The target is a 3'-5' exonuclease domain-containing protein from the grasses (Poaceae), or possibly one domain of it: MRKRSTYAYDTDVVMDDGTTIRTTVTNSGDAVKLFLKEVYKYGQHLIVGLDTEWRTINHRDGHHSHRMAVLQLCVGYSCLVFQIVRADYVPAVLKAFLACPNHSFVGVGVDNDVERLYDDCKILVANAVDLRYVAAEVLSRPELRKVGLKTLTREVMGVHIDKPMELTKSRWSQPLSMEQVRYACIDAFVSYEIGRLLLIAAQRAGDSAATGATFLQFMSFELP

The starting design is a 63-residue minibinder: SFAERRAEFILEMMRESKDKKVQERYMAILERYRAKLDSGELDPETAATLRRVLREAEEVLAR

Here is the predicted structure of the unmutated complex.
């Protein structure tokens, strides 16, 4: 049985405001292990931006299905873009990291990503936290429960992000373009940063009974 | 359902852990299902499974 062809490289993803995210792009289980080794240096209780990209499978009966292609994990200014669909293996340390209850894996509609990770990869994420519900509670804005990532990024960070529709529908199971890497990284980073900002806002609101339950979801976290 | 499988996985991880703090964090995640149970919107089989998982998780913490 021959091994899959693997790659791993680092690149800087630079946002319009100059924010720079060191991004590891890989299909190598060994490279994922190295990324996680560095992430553990940030602490034992992390907020982690989680996002995914999917590939479309067109079945002969006209039915379409979607399969996990890319997993992104962002902590601070460090991001992993793991092309899991082409991976040589999924390391046990990645599975343990995602199952660890000390970390909070945050995103918009993140339960969909987590369900697909289980369905396609048999990976369970223990603590997935939907940023929409956190934002709605912390900011006392119930309408935020229904918004997408673009809107939430604008409302919480004051930053505008654009992702062309053709990138969303693009071929994520093929070698990744730099444009694909850029948008995969930015989605995970803004998820991380929104989570971080909402935690700070919840801590400043402090003793409000209205924010207590949401704040308890974050109380165990150490800011990096 | 996915909710049932995730809840059962978390219970398994609680049983395997020897660290009370880790068990408490898993329990906090499972507690989110109580709101869904209280809503009455879950099908009876899923609700029964989640109630069992919550009860068994409480027993793990009580040891």
């Amino acid at each position: 049985m021959r091994k899959r062809s693997t790659y791993a490289y680092d690149t800087d993803v630079v946002m319009d405001d100059g924010t720079t995210i060191r991004t590891t792009v890989t299909n190598s289980g060994d490279a994922v292990k190295l990324f996680l080794k560095e992430v553990y240096k940030y602490g034992q209780h992390l907020i982690v931006g989680l996002d995914t990209e999917w590939r479309t499978i067109n079945h002969r009966d006209g039915h379409h299905s979607h399969r996990m292609a890319v997993l992104q994990l962002c902590v601070g200014y460090s991001c992993l873009v793991f092309q899991i669909v082409r991976a040589d293996y999924v390391p046990a340390v990645l599975k343990a990291f995602l199952a660890c209850p000390n970390h909070s894996f945050v995103g918009v509609g993140v339960d969909n990503d987590v369900e697909r990770l289980y369905d396609d990869c048999k990976i369970l994420v223990a603590n997935a936290v939907d940023l929409r519900y956190v934002a709605a509670e912390v900011l006392s804005r119930p309408e935020l429960r229904k918004v997408g990532l673009k809107t939430l990024t604008r409302e919480v960070m004051g930053v505008h992000i654009d992702k062309p529709m053709e990138l969303t529908k693009s071929r994520w199971s093929q070698p990744l373009s730099m444009e694909q890497v850029r948008y995969a990284c930015i989605d995970a980073f803004v998820s991380y940063e929104i989570g971080r900002l909402l935690l700070i806002a919840a801590q400043r609101a402090g003793d409000s009974a209205a924010t207590g339950a949401t704040f308890l979801q974050f109380m165990s976290f150490e800011l990096p | 359902s996915f909710a049932e499988r995730r809840a059962e996985f978390i219970l398994e991880m609680m049983r395997e852990s020897k660290d009370k703090k880790v068990q408490e964090r898993y329990m906090a995640i499972l507690e989110r299902y109580r709101a869904k149970l209280d809503s009455g919107e879950l099908d009876p089989e899923t609700a029964a499974t989640l109630r069992r998982v919550l009860r068994e998780a409480e027993e793990v913490l009580a040891r």

The site spans the target's Val114–Asp119 helical segment, its Leu124–Ala128 stretch, and a patch formed by Ala99, Pro101 and Asn102. The binder meets it with Phe2, Arg5, Arg6 and Phe9 from its first helix, and Val22, Arg25, Tyr26, Ile29 and Arg32 from its second. Every structure and every effect on binding described here comes from computation, not experiment. Each variant is built on the best design so far, the baseline, and compared with it.

In the variant changing phenylalanine 2 to tyrosine and arginine 32 to lysine, the binder's predicted hold on the target is far weaker. Tyr2 still rests against the target's Val114, Glu115 and Tyr118. Lys32 keeps the hydrogen bond to target Asn127 but loses the Ala128 backbone and Gln217, while binder Arg6 loses its salt bridge to target Asp111. These losses may explain the decline.

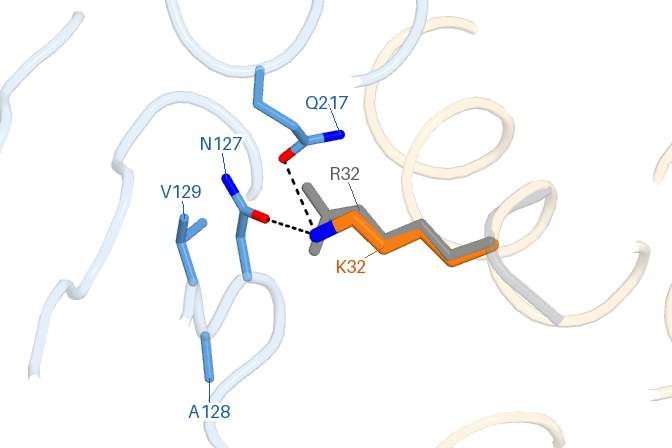
Arginine 32 to lysine is shown with the old side chain in gray, the new in orange, and target Asn127, Ala128 and Gln217 in blue. In every panel, a dashed line is a polar contact in that particular model; the text counts only contacts that most of the models share.

The binder carrying arginine 6 to histidine and alanine 28 to leucine is predicted to outperform the baseline in binding. His6 gives up the salt bridge but keeps hydrogen bonding to the backbone of target Val125 and Ala126. Leu28 reaches target Phe218, a hydrophobic pairing where alanine had no lasting contact. The binder shifts, bringing its Phe2 onto target Leu124 and its Ile10 onto target Ala126. Added nonpolar contact plausibly helps, and both substitutions are carried forward.

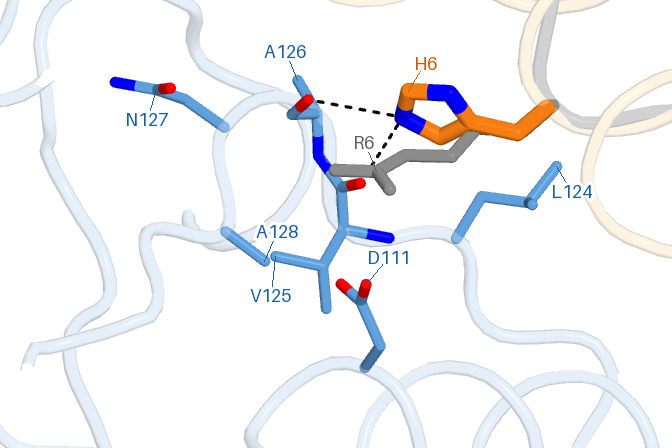
Arginine 6 to histidine is shown beside target Asp111, Val125 and Ala126.

The calculations indicate that phenylalanine 2 to tyrosine with arginine 32 to lysine, repeated on this new baseline, is roughly neutral toward complex formation. Tyr2 preserves the ring's contacts, whereas Lys32 loses arginine's hydrogen bonds and only grazes target Asp111 and Ala128. The pair is not adopted, but its cost evidently depends on the surrounding sequence.

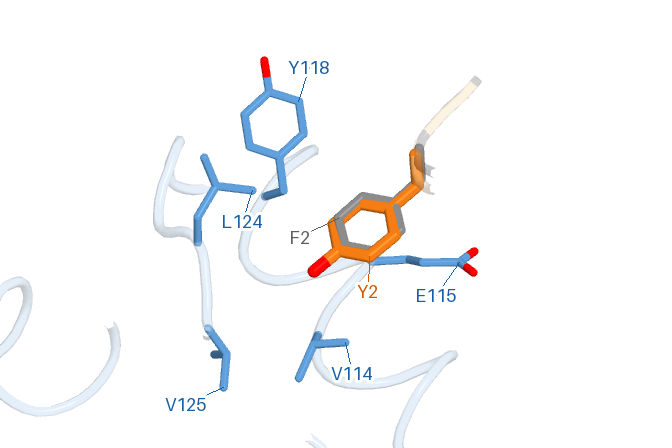
Phenylalanine 2 to tyrosine appears with target Val114, Glu115, Tyr118 and Leu124.

For the variant changing isoleucine 29 to valine and arginine 32 to glutamate, computed binding shows a large loss. The shorter Val29 no longer reaches target Pro101, and Glu32 finds no stable partner. The binder shifts, and its Phe2 leaves target Leu124. Glutamate cannot donate hydrogen bonds as arginine does, which may compound the poorer packing.

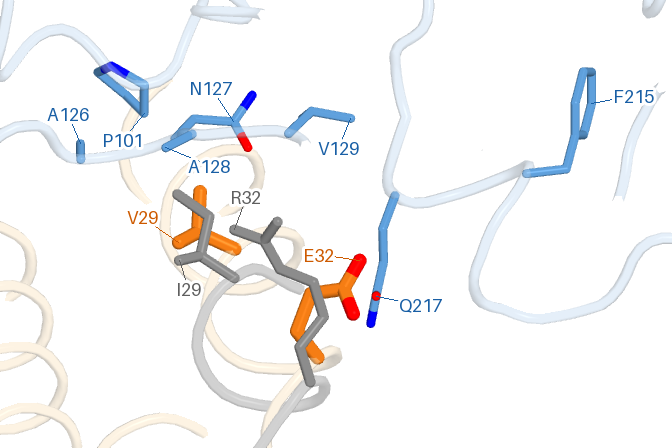
Isoleucine 29 to valine and arginine 32 to glutamate appear with target Pro101, Asn127 and Ala128.

Changing valine 22 to arginine, arginine 25 to alanine and arginine 32 to lysine brings essentially no change in predicted binding. Ala25 still touches target Pro101 but forfeits hydrogen bonds to target His45 and Asn102. In possible compensation, Arg22 lies more fully against Pro101 than valine did, and Lys32 retains its predecessor's hydrogen bonds while adding target Gln217. The baseline stands.

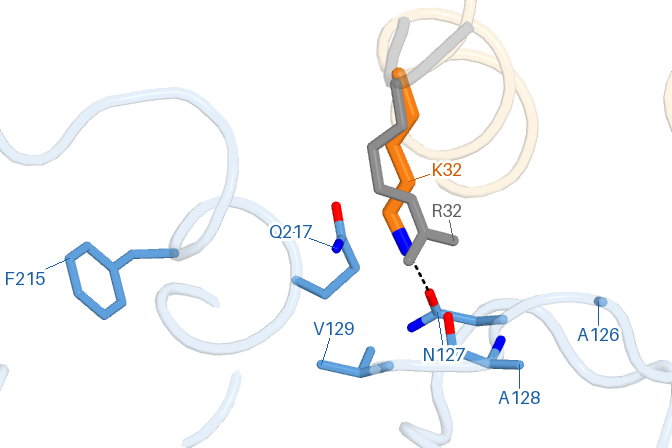
Arginine 32 to lysine is drawn with target Asn127, Ala128 and Gln217.

With phenylalanine 2 to tyrosine, phenylalanine 9 to lysine and arginine 32 to lysine, the binder's modelled hold is stronger. Lys9 keeps contact with target Leu124 but leaves target Ala99, which binder Met13 takes up as the pose adjusts. Tyr2 loses Leu124, and Lys32 makes only glancing contact. Since the substitutions at positions 2 and 32 were neutral together on this baseline, Lys9 appears to make the difference, perhaps by letting the helix settle differently. All three are carried forward.

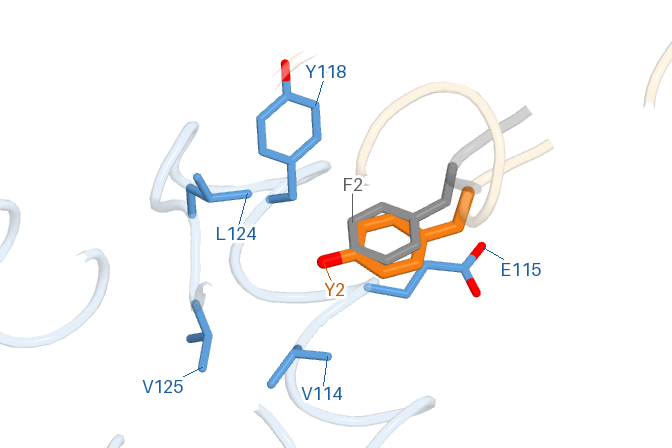
Phenylalanine 2 to tyrosine is drawn with target Val114, Glu115 and Tyr118.

The binder carrying lysine 9 to serine and lysine 32 to methionine roughly matches the baseline in predicted binding. It docks differently, however: Ser9 leaves target Leu124 and brushes Gly158, while the nonpolar Met32 lies against target Leu197 and Ile200. The tie therefore says little about the original site, and neither substitution is kept.

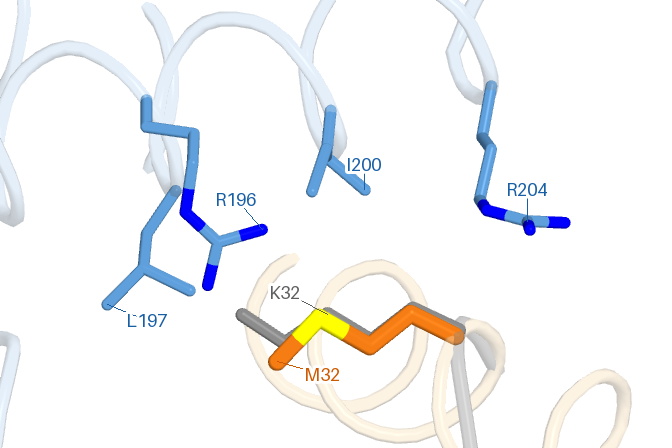
Lysine 32 to methionine is shown near target Leu197 and Ile200, with the old binder superimposed on the new pose.

The calculations indicate that tyrosine 2 to isoleucine with tyrosine 26 to phenylalanine disfavors complex formation. Ile2 retains target Glu115 but loses Val114 and Tyr118. Phe26 stays against target Pro101 but, lacking a hydroxyl, loses the hydrogen bond to the Ala99 backbone. Either loss could be responsible.

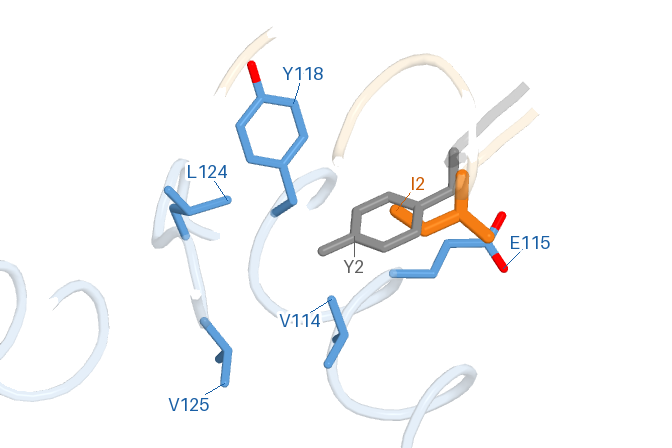
Tyrosine 2 to isoleucine appears beside target Val114, Glu115 and Tyr118.

For the variant changing tyrosine 2 to asparagine and arginine 5 to tyrosine, the predicted result is a large loss of binding. The binder cannot be placed reliably, so its new contacts are unknown. In the baseline, both original residues lean on target Tyr118, and Arg5 forms salt bridges with target Glu115 and Asp119. Removing the ring at position 2 along with a positive charge suited to this acidic patch probably undermines the first helix's grip.

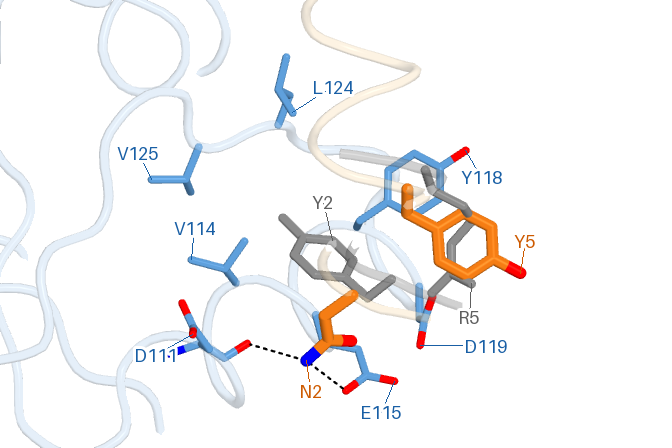
Tyrosine 2 to asparagine and arginine 5 to tyrosine appear with target Glu115, Tyr118 and Asp119.

Changing alanine 7 to glycine and methionine 13 to leucine yields an improvement in predicted binding. Position 7 has no persistent target contact before or after, and Leu13 only skims target Ala99 and Leu124, where methionine rested against Ala99. The contacts do not explain the gain. Both substitutions join the baseline.

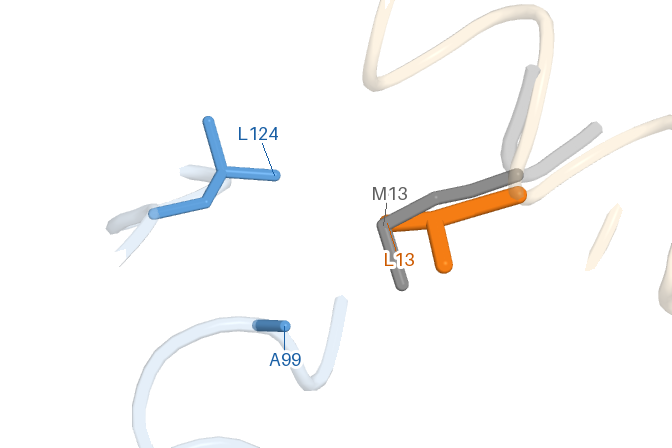
Methionine 13 to leucine is shown beside target Ala99 and Leu124.

In the variant changing lysine 9 to glutamate and leucine 28 to phenylalanine, the binder's predicted hold is weaker. Glu9 keeps target Leu124 and adds a hydrogen bond to Tyr118, while Phe28 exchanges target Phe218 for Leu216 and Gln217. Binder Lys32 loses the hydrogen bond it makes to the target's Ala128 backbone in the current baseline. The new contacts apparently do not repay what is disturbed.

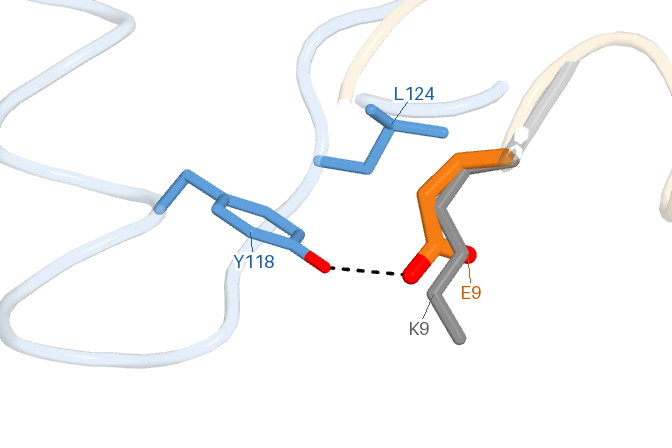
Lysine 9 to glutamate is drawn with target Tyr118 and Leu124.

The binder carrying tyrosine 2 to threonine and arginine 25 to lysine falls far short of the baseline in computed binding. Thr2 hydrogen bonds to target Glu115 but abandons Val114 and Tyr118. Lys25 keeps target Pro101 and gains Phe221, losing His45 and Asn102. Because an earlier variant tolerated alanine at position 25, suspicion falls more on the missing ring, although neither substitution is tested alone.

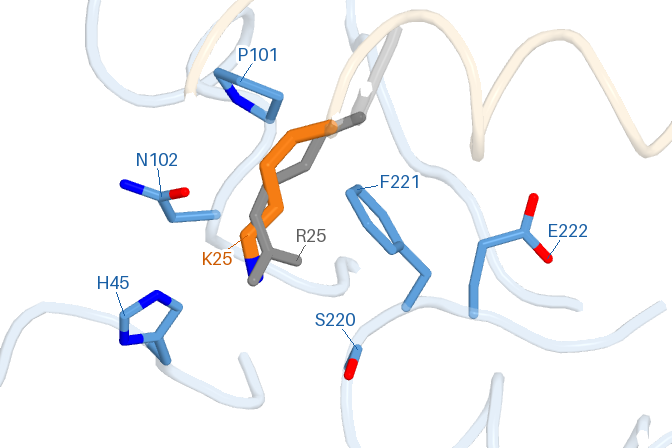
Arginine 25 to lysine appears with target His45, Pro101, Asn102 and Phe221.

The calculations indicate that arginine 25 to glutamine with leucine 28 to isoleucine is about neutral toward complex formation. Gln25 retains only target Pro101, and Ile28 loses target Phe218 without finding another steady partner. The surrendered contacts thus seem dispensable here, and the baseline is unchanged.

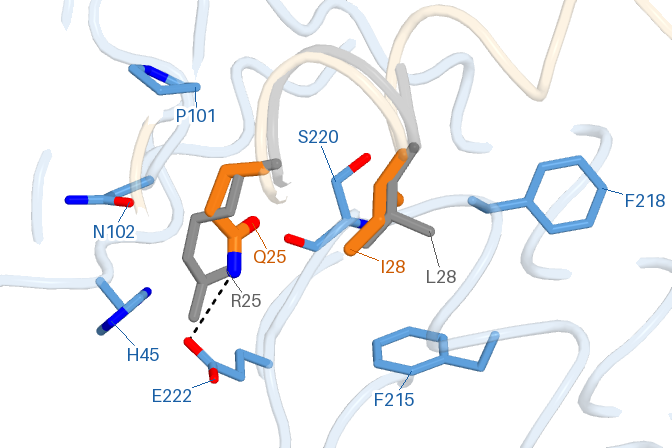
Arginine 25 to glutamine and leucine 28 to isoleucine appear with target Pro101, Asn102 and Phe218.

For the variant changing isoleucine 10 to serine and lysine 32 to tyrosine, modelled binding shows a large loss. No dependable arrangement of the complex emerges. In the baseline, Ile10 covers target Ala126, and Lys32 hydrogen bonds to target Asn127 and the Ala128 backbone. A small polar serine and a bulky, rigid tyrosine may be poor substitutes in those roles.

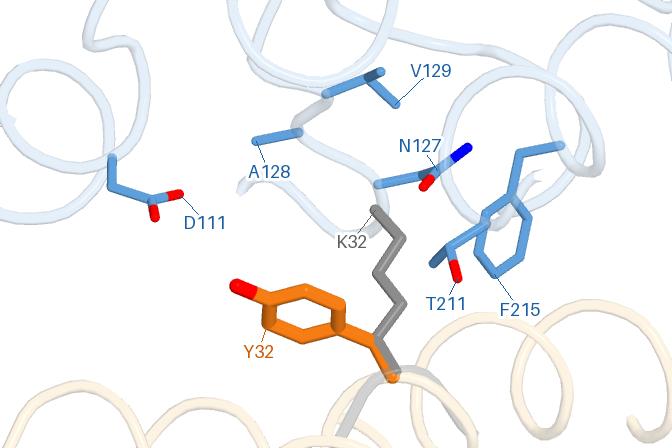
Lysine 32 to tyrosine is shown near target Asn127 and Ala128, with the variant superimposed on the baseline's pose.

Changing tyrosine 2 to isoleucine, tyrosine 26 to glutamate and lysine 32 to glutamate produces a steep decline in predicted binding. The binder's placement is uncertain, leaving only the old contacts to interpret. The variant removes the rings lying against target Tyr118 and Pro101, and puts carboxylates where side chains bonded to the target backbone at Ala99 and Ala128. Any of these could contribute.

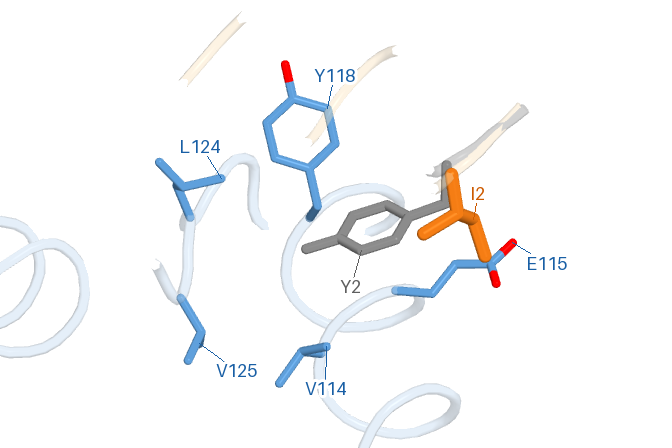
Tyrosine 2 to isoleucine is shown near target Val114, Glu115 and Tyr118, with the variant overlaid on the baseline's pose.

With histidine 6 to arginine and isoleucine 29 to threonine, the binder's hold is expected to be far weaker. Its position is too uncertain to assign contacts. Arginine made the same backbone hydrogen bonds as His6 in the starting design, so the likelier problem is the smaller, polar threonine replacing isoleucine against target Pro101, Ala126 and Asn127, though the effects are not separated.

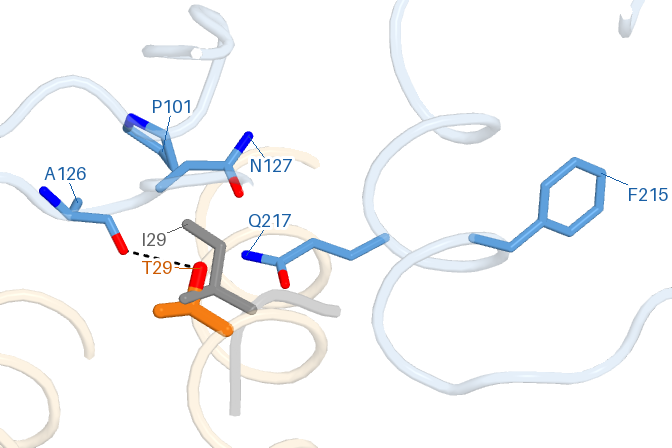
Isoleucine 29 to threonine is drawn with target Pro101, Ala126 and Asn127.

The binder carrying tyrosine 26 to proline and leucine 28 to valine greatly underperforms the baseline in predicted binding. Pro26 touches target Pro101 but loses the bond to Ala99, and Val28 misses target Phe218. Binder Arg5 and Arg25 also release target Asp119 and Asn102, respectively, although Tyr2 and Leu13 gain contacts. Proline may distort the second helix, which would account for such scattered changes.

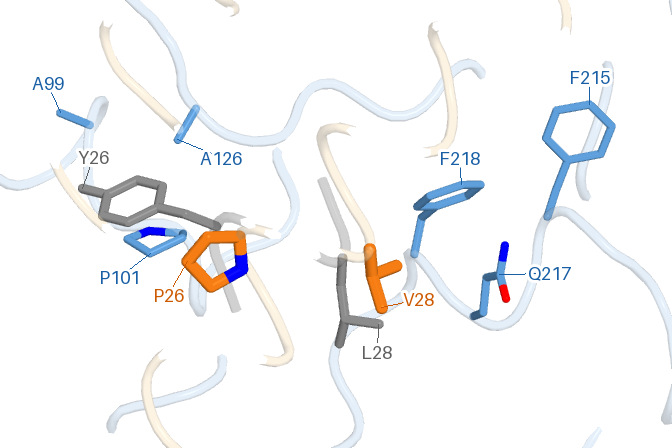
Tyrosine 26 to proline and leucine 28 to valine appear with target Ala99, Pro101 and Phe218.

The calculations indicate that tyrosine 2 to arginine with isoleucine 29 to alanine strongly disfavors complex formation. No trustworthy binding geometry results. The binder loses its ring against target Val114 and Tyr118 and most of the side chain that met target Pro101 and Ala126, plausibly loosening both helices at once.

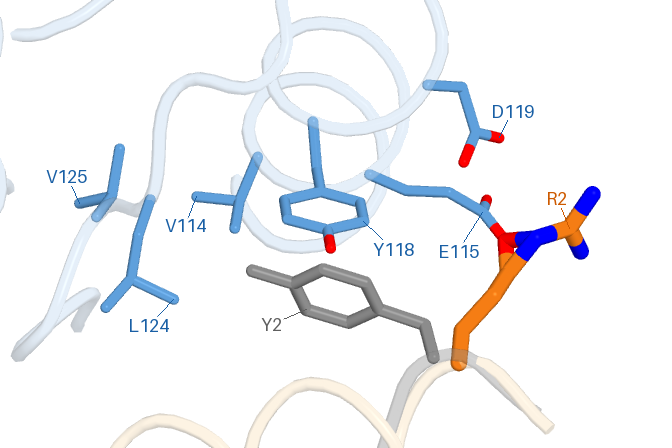
Tyrosine 2 to arginine is shown beside target Val114, Glu115 and Tyr118.

The best design overall, predicted to bind far better than the start, carries Tyr2, His6, Gly7, Lys9, Leu13, Leu28 and Lys32: SYAERHGEKILELMRESKDKKVQERYMLILEKYRAKLDSGELDPETAATLRRVLREAEEVLAR

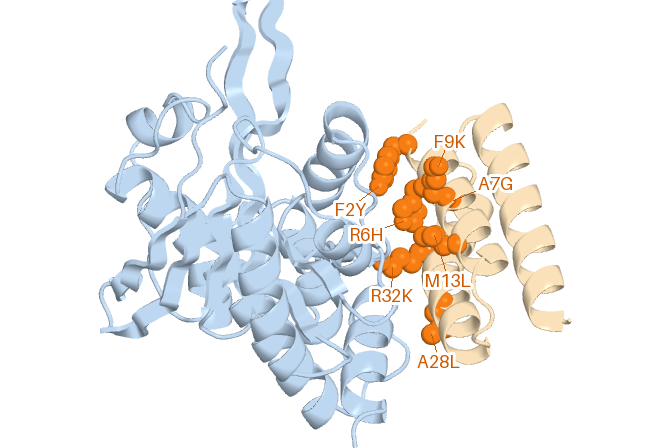
The final complex is shown with the target in pale blue, the binder in pale orange, and side chains that differ from the start as orange spheres.

Because substitutions were made in groups, the preferences at individual positions remain inferences. On the binder's first helix, the predictions favor an aromatic residue at position 2 against target Val114, Glu115 and Tyr118, with Arg5 beside it pairing with target Asp119. They favor His6 for hydrogen bonding to the backbone of target Val125 and Ala126, a nonpolar Ile10 over Ala126, and lysine rather than phenylalanine at position 9, by target Leu124. Gly7 and Leu13 help as a pair, for reasons that remain unclear.

On the second helix, the predictions favor Tyr26, whose ring meets target Pro101 and whose hydroxyl can reach the Ala99 backbone, and a full-sized hydrophobic Ile29. Position 32 suits a long, flexible donor, lysine or arginine, facing target Asn127 and Ala128, while positions 22, 25 and 28 appear more forgiving. The designs to avoid, by these predictions, are those that remove the ring at position 2, shrink position 29, replace Tyr26, or put glutamate at position 32, since every variant with one of these features fares worse than its baseline.